# Side-chain swaps in an antibody Fv directed at S100-A8

Target, protein S100-A8 from Pecora: MLTDLESAINSLIDVFHKYSLLRGNYHAVYRDDLKKLLETECPKYMKKKDADTWFKELDINQDGGINFEEFLVLVIKVGLAAHEDIHKE

Starting Fv: VH: QVQLQESGPGLVKPSETLSLTCTVSGGSISGHLLSWIRQPPGKGLEWIGYIYRPRVTNYNPSLKSRVTISVDTAKNQFSLNLNSVTAADTAVYYCARTYQSKDYETGKITIEAVWGQGTPVTVSS VL: DIVMTQSPLSLPVTPGEPASMSCRSSQSLLAGKDDTLLDWYLQKPGQSPQLLIYLVSNRASGVSDRFSGSGSGTNFTLKISRVEAEDVGVYYCMQHNQLPFTFGPGTKVDIK

Predicted structure:
Amino acid sequence: MLTDLESAINSLIDVFHKYSLLRGNYHAVYRDDLKKLLETECPKYMKKKDADTWFKELDINQDGGINFEEFLVLVIKVGLAAHEDIHKE
Amino acid sequence: QVQLQESGPGLVKPSETLSLTCTVSGGSISGHLLSWIRQPPGKGLEWIGYIYRPRVTNYNPSLKSRVTISVDTAKNQFSLNLNSVTAADTAVYYCARTYQSKDYETGKITIEAVWGQGTPVTVSS
Amino acid sequence: DIVMTQSPLSLPVTPGEPASMSCRSSQSLLAGKDDTLLDWYLQKPGQSPQLLIYLVSNRASGVSDRFSGSGSGTNFTLKISRVEAEDVGVYYCMQHNQLPFTFGPGTKVDIK
């Protein structure tokens, strides 16, 4: 039986691979695939910043693909925004 | 040494469901890309779809919603179901397991693939 | 769908001599800055396909250095520096830059 944290981490891994495997490379999410990820998985939090801006910020090593570590940076930024939202009002 | 072996009926009637199982020995299915590919008689290869961890699947749109790929981790097996078959589905069916590793120091990706021997399936009344 | 074509469809070869075949895609197979998502498979007579070259130019484990791949964008080449009898079979290129993944029609290599 997975703990709640283990289950959440597995869900993040699955989201990453849903888009990395669009090209059969489970180590990278490419620019157009990141756009799909943002539009499908994070629509609420992406209206202020377009996908190309996100890609440039997340592609830290500038190899043209987002690896899992860089994807976690997105998760941190979205998670902080979401956490703040639940404390409003 | 990893080996894959397809199994299932070799003859299926039109409109029925084709069900095949791939048994993996000498290695695990966990964390691997598990695919089905087919080859009609005398023709080339057609990608059917894959499954990666049970929640990530993609299928060839040419097969639309007729295809389902699933895993049974306890038996180290994965399966193909293809509904409503016709003569056009006659082919040799292959399962395959793909692994990708990344060299931390160079960033180089290495791909390994193991295919089963293939199992012929005829759709005929 | 990305359409893959291969030329020639039939390639008679003489053992000891070089051989070359080409693969073309209907769209660029470049992903990111450096990843070109084109693989080559060999299907020997009576056998299942086996991975030969991945990502244009990388030999799969156990594949002889007589095989080399090259190309970019939409045009790719597989070369055999010295053909051996065991090289007989059908060579398929495959793209995985866009779903559905697609194979070329194959180049059948036979001893003349």

The site comprises a helical stretch of the target from Asn10 to Leu22, the following loop from Arg23 to Tyr30, and another loop around Asp63. Binder residues are labelled VH or VL, and unlabelled residues belong to the target. Numbering is sequential along each chain. Nothing here has been measured: all structures and effects on binding are computed predictions. Each step modifies the best design so far, called the reference.

1. VH tyrosine 99 to threonine is paired with VL leucine 37 to phenylalanine. The tyrosine only grazes Tyr26, and the leucine rests against Arg23. The pair is predicted to stabilize the complex and enters the reference. VL Phe37 lies against Arg23, Gly24, Asn25 and Tyr30, while VH Thr99 stays peripheral. Broader coverage of the loop by a flat ring is the likely gain, although neither swap is isolated.

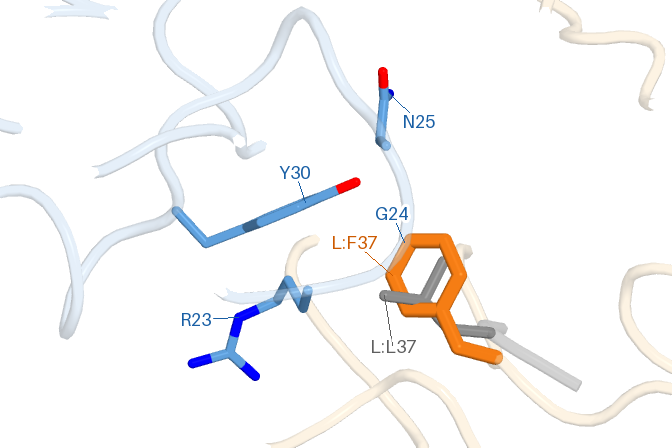
VL leucine 37 (gray) to phenylalanine (orange), with target Arg23, Gly24, Asn25 and Tyr30 (blue). Only one of the repeated predictions is pictured each time, with dashes for its possible hydrogen bonds; the text counts only contacts that most of the models share.

2. The swaps are VH leucine 33 to serine, VL aspartate 35 to tyrosine and VL phenylalanine 37 to leucine. The old leucine touches Tyr26, the aspartate hydrogen-bonds to Tyr30, and the phenylalanine covers the Arg23 loop. The set is predicted to be strongly deleterious and is discarded. VH Ser33 still meets Tyr26, but VL Tyr35 loses the hydrogen bond and VL Leu37 reaches only Arg23 and Gly24. Reduced contact around Asn25 and Tyr30 probably contributes.

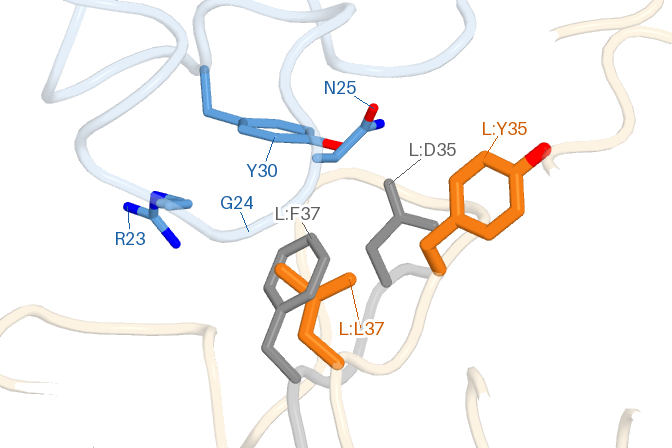
VL phenylalanine 37 to leucine and VL aspartate 35 to tyrosine, with target Arg23, Gly24, Asn25 and Tyr30.

3. VH glutamine 100 to histidine replaces a side chain that lies against Tyr26 and hydrogen-bonds to the backbone of Gly24 and Tyr26. This swap is predicted to destabilize the complex, so the reference stands. Histidine contacts Asn25 and Tyr26 and keeps the bond to Gly24. The missing bond to the Tyr26 backbone may explain the cost.

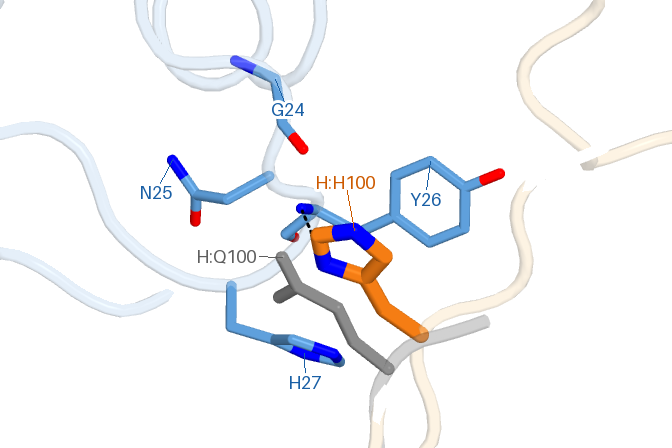
VH glutamine 100 to histidine, with target Gly24 through His27.

4. VL phenylalanine 37 to leucine accompanies VL phenylalanine 101 to tyrosine. Both rings touch Arg23, and the former also spans Gly24, Asn25 and Tyr30. The predicted effect is deleterious, and neither swap is kept. VL Tyr101 hydrogen-bonds to the backbone of Leu21, Arg23 and Gly24, while VL Leu37 misses Asn25 and Tyr30. The new bonds may not repay the lost coverage and the cost of burying a hydroxyl.

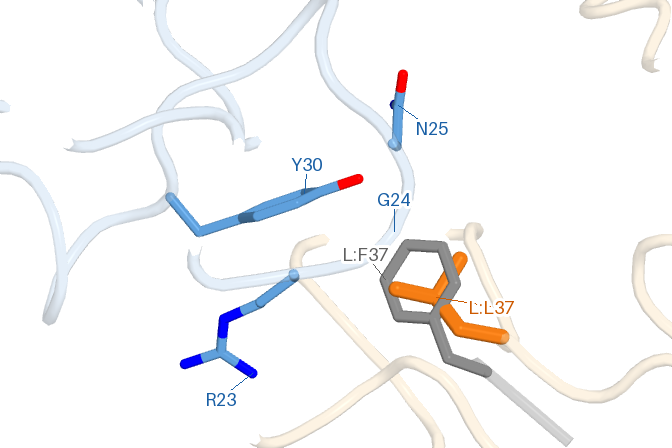
VL phenylalanine 37 to leucine, with target Arg23, Gly24, Asn25 and Tyr30.

5. This step combines VH arginine 53 to lysine, VL alanine 31 to valine and VL aspartate 35 to tyrosine. The arginine leans on Ile13 and forms a salt bridge with Asp14; the other two contact Tyr30. Marked destabilization is predicted, and the set is dropped. VL Val31 adds contact with Arg23, but the salt bridge and the aspartate's hydrogen bond disappear. Lysine retains the charge, so engaging Asp14 may require arginine's reach and broad guanidinium group.

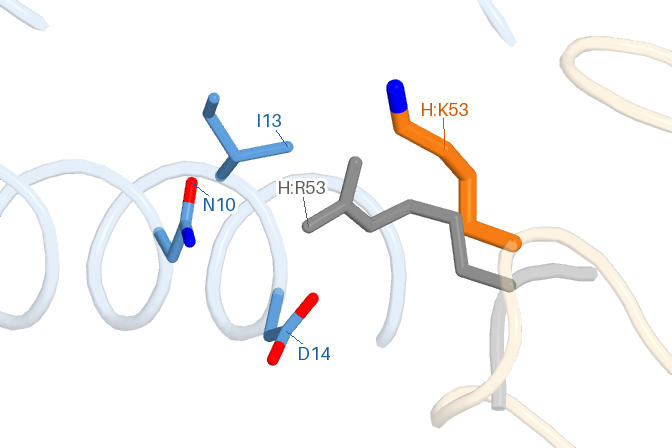
VH arginine 53 to lysine, with target Asn10, Ile13 and Asp14.

6. VH tyrosine 50 to methionine alters a residue that touches Leu21 and hydrogen-bonds to its backbone. The swap is predicted to be beneficial and is carried forward. Methionine keeps the contact without the bond. Meanwhile VH Tyr52 and VH Gln100 gain interactions with Tyr26, and VH Lys102 forms a salt bridge with Asp63. A flexible, nonpolar side chain plausibly suits Leu21 and lets neighboring loops settle.

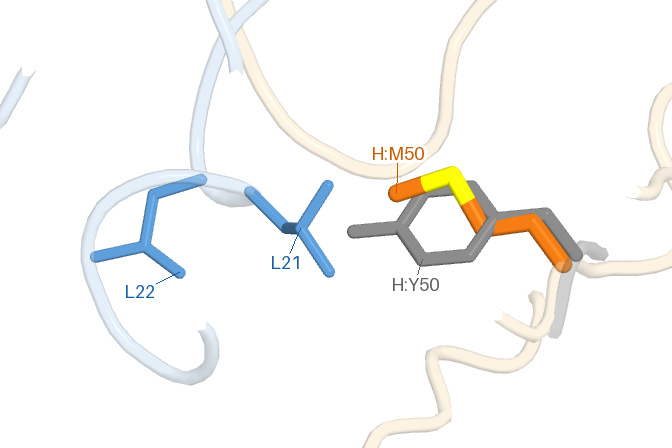
VH tyrosine 50 to methionine, with target Leu21 and Leu22.

7. VH glycine 31 to asparagine, VH glutamine 100 to glutamate and VL phenylalanine 101 to tyrosine come together. The glycine skims Tyr26, the glutamine bonds to the Gly24 and Tyr26 backbone, and the phenylalanine touches Arg23. The combination is predicted to destabilize the complex and is not retained. VH Glu100 bonds to His27 instead, VL Tyr101 bonds to the Leu21 and Gly24 backbone, and VH Asn31 remains marginal. One likely cost is that a carboxylate cannot donate hydrogen bonds to backbone carbonyls.

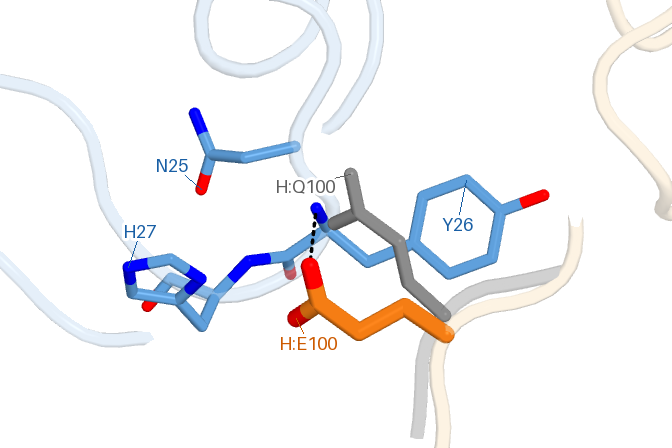
VH glutamine 100 to glutamate, with target Asn25, Tyr26 and His27 and the old binder superimposed on the new pose.

8. VL glycine 32 to phenylalanine joins VL leucine 99 to tryptophan. The glycine has only glancing contact with Tyr30 and Gly64, while the leucine sits against Leu22. Predicted to be deleterious, the pair is set aside. VL Phe32 covers Tyr30, Asp63 and Gly64, but VL Trp99 largely loses Leu22. Poor fit of the indole or loss of glycine's flexibility could outweigh the added surface.

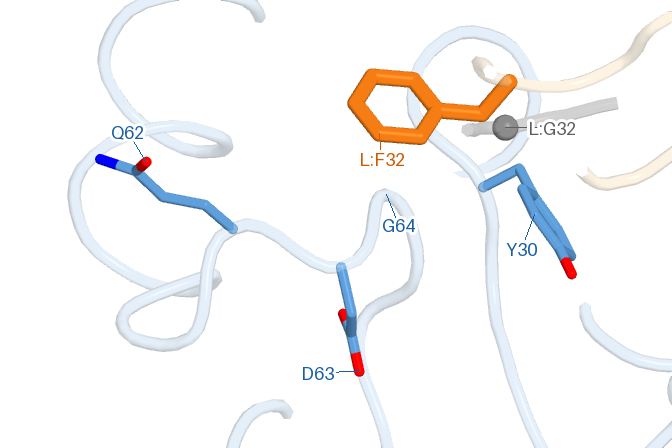
VL glycine 32 to phenylalanine, with target Tyr30, Gln62, Asp63 and Gly64.

9. The swaps are VH arginine 55 to asparagine, VH glutamine 100 to histidine and VH tyrosine 104 to lysine. The arginine grazes Asp14, the glutamine bonds to Gly24 and Tyr26, and the tyrosine has no persistent target contact. Together they are predicted to stabilize the complex, and all enter the reference. VH His100 contacts Asn25 and, unlike in step 3, hydrogen-bonds to the Tyr26 backbone, while its main chain bonds to Tyr26 and His27. The other new residues scarcely engage the target, and VL Asp35 loses its bond to Tyr30. The accompanying swaps or VH Met50 may help histidine fit, but the contacts cannot assign credit.

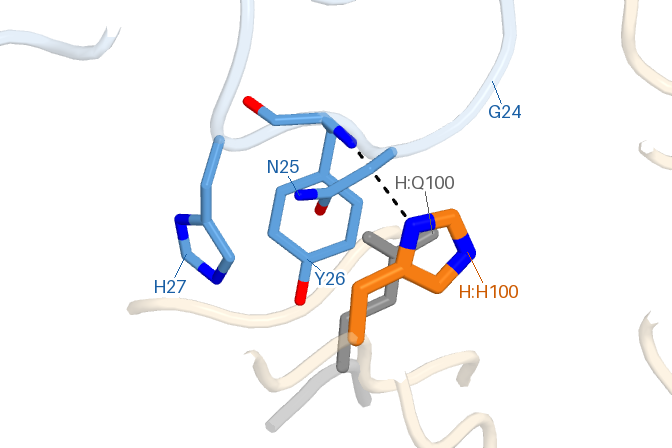
VH glutamine 100 to histidine, with target Gly24 through His27.

10. VH tyrosine 52 to leucine replaces a ring that touches His17, Leu21 and Tyr26. The swap is predicted to be neutral, and the reference keeps tyrosine. Leucine retains His17 and Leu21, and VH Leu33 gains contact with Leu21. Covering the helix here seems to matter more than reaching Tyr26.

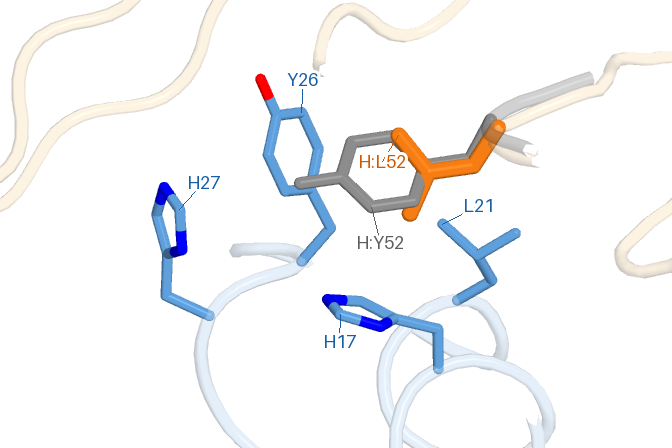
VH tyrosine 52 to leucine, with target His17, Leu21, Tyr26 and His27.

11. VH histidine 100 to glutamate is combined with VL phenylalanine 37 to leucine. The histidine engages Asn25 through His27, and the phenylalanine meets Gly24, Asn25 and Tyr30. The complex is predicted to be destabilized, leaving the reference unchanged. VH Glu100 touches Tyr26 and His27 but lacks the side-chain bond to Tyr26, and VL Leu37 contacts only Arg23. Both lose Asn25, so either may contribute.

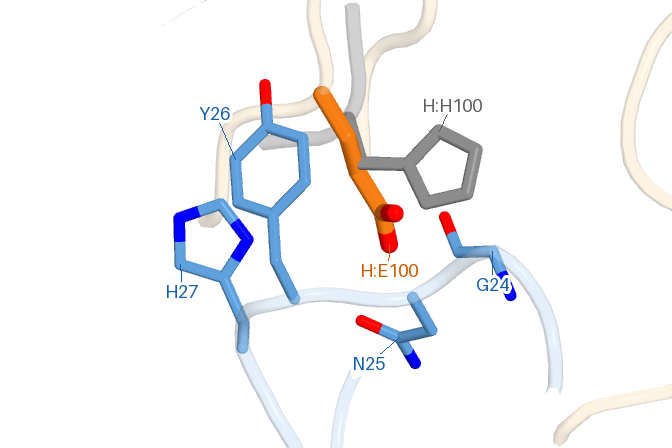
VH histidine 100 to glutamate, with target Gly24 through His27.

12. This step makes VH histidine 100 to tyrosine, VL alanine 31 to glutamate and VL phenylalanine 37 to leucine swaps. The histidine bonds to Tyr26 and His27, and both VL residues touch Tyr30. The set is predicted to be deleterious and is dropped. VH Tyr100 keeps the main-chain bonds but not the side-chain bond. VL Glu31 pairs with Arg23 yet approaches the like-charged target Asp32, and VL Leu37 meets only Arg23. Repulsion and lost Tyr30 contact may offset the salt bridge.

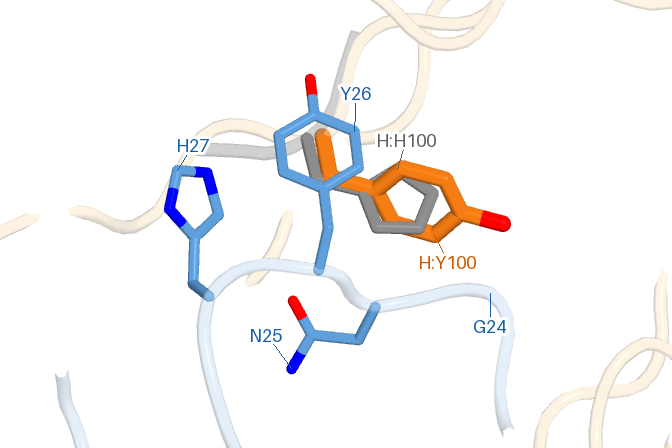
VH histidine 100 to tyrosine, with target Gly24 through His27.

13. VH arginine 53 to histidine changes the residue that contacts Ile13 and pairs with Asp14. It is predicted to destabilize the complex, so arginine stays. The shorter, mostly uncharged histidine makes no lasting target contact. With other contacts unchanged, the lost hold on the helix is the likely cause.

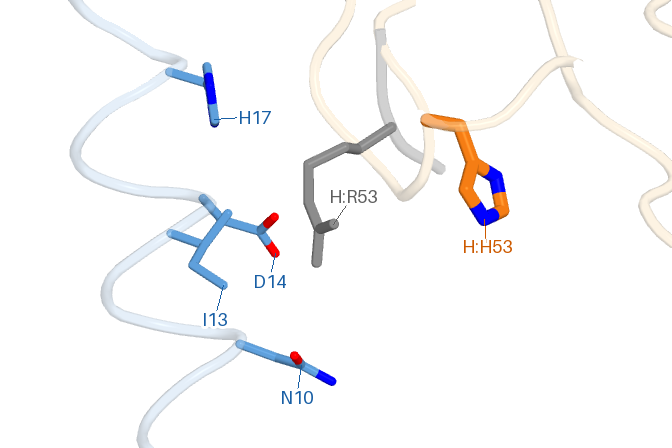
VH arginine 53 to histidine, with target Asn10, Ile13, Asp14 and His17.

14. VH arginine 53 to glycine comes with VH threonine 98 to leucine and VL asparagine 97 to alanine. The arginine engages Ile13 and Asp14, the threonine brushes Tyr26, and the asparagine's backbone bonds to Arg23. A strongly deleterious effect is predicted, and none is kept. VH Leu98 and VL Ala97 preserve their predecessors' contacts, whereas VH Gly53 loses the helix. That loss probably contributes, as may altered hydrogen bonding at VH His100.

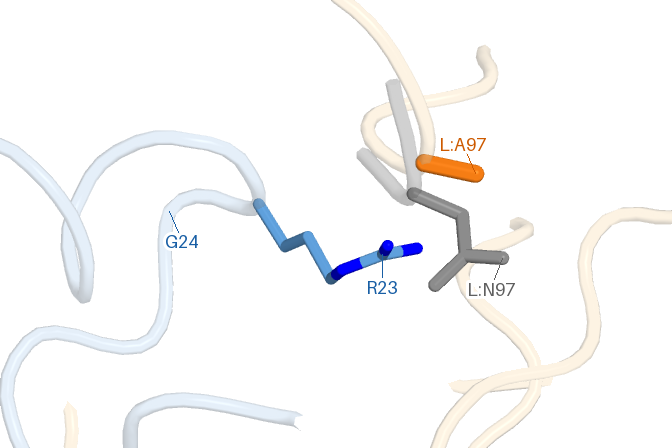
VL asparagine 97 to alanine, with target Arg23 and Gly24.

15. VL alanine 31 to glutamine is paired with VL phenylalanine 37 to asparagine. Both old residues touch Tyr30, and the ring also meets Gly24 and Asn25. The pair is predicted to destabilize the complex and is discarded. VL Gln31 reaches Arg23 and Tyr30, but VL Asn37 retains only Gly24, again suggesting that a smaller side chain covers this loop poorly.

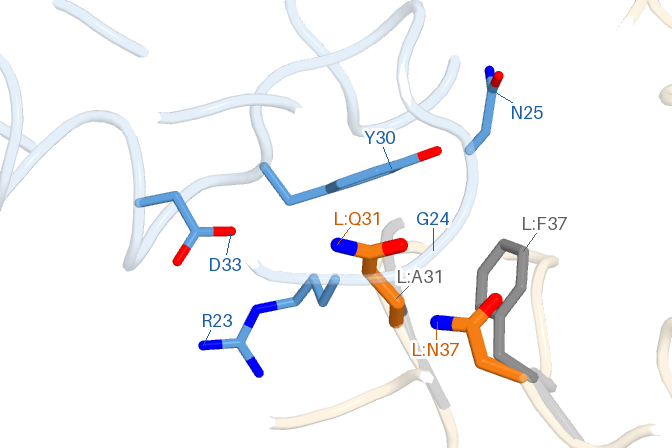
VL alanine 31 to glutamine and VL phenylalanine 37 to asparagine, with target Arg23, Gly24, Asn25, Tyr30 and Asp33.

The best design is the reference from step 9: VH: QVQLQESGPGLVKPSETLSLTCTVSGGSISGHLLSWIRQPPGKGLEWIGMIYRPNVTNYNPSLKSRVTISVDTAKNQFSLNLNSVTAADTAVYYCARTTHSKDKETGKITIEAVWGQGTPVTVSS VL: DIVMTQSPLSLPVTPGEPASMSCRSSQSLLAGKDDTFLDWYLQKPGQSPQLLIYLVSNRASGVSDRFSGSGSGTNFTLKISRVEAEDVGVYYCMQHNQLPFTFGPGTKVDIK

Its new residues are VH Met50, VH Asn55, VH Thr99, VH His100, VH Lys104 and VL Phe37. Its interface is modelled with confidence, and the complex is predicted to be far more stable than the starting one.

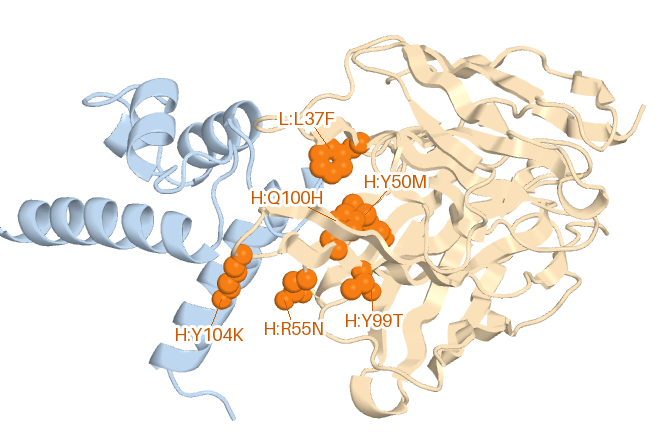
The final complex, with the target pale blue, the binder pale orange and side chains that differ from the start as orange spheres.

On the target helix, the predictions favor arginine at VH 53 against Ile13 and Asp14, and methionine over tyrosine at VH 50 against Leu21. Tyrosine and leucine serve about equally at VH 52. Single swaps support each of these conclusions.

On the Arg23 to Tyr30 loop, they favor the broad ring of phenylalanine at VL 37, although that position never changes alone. At VH 100 they favor a hydrogen-bond donor that reaches the Tyr26 backbone, either glutamine or histidine depending on the surrounding sequence.

They disfavor shortening VH 53 or shrinking VL 37. On the evidence of combined swaps only, they also argue against glutamate or tyrosine at VH 100, tyrosine at VL 35 or VL 101, and added bulk at VL 31, VL 32 or VL 99.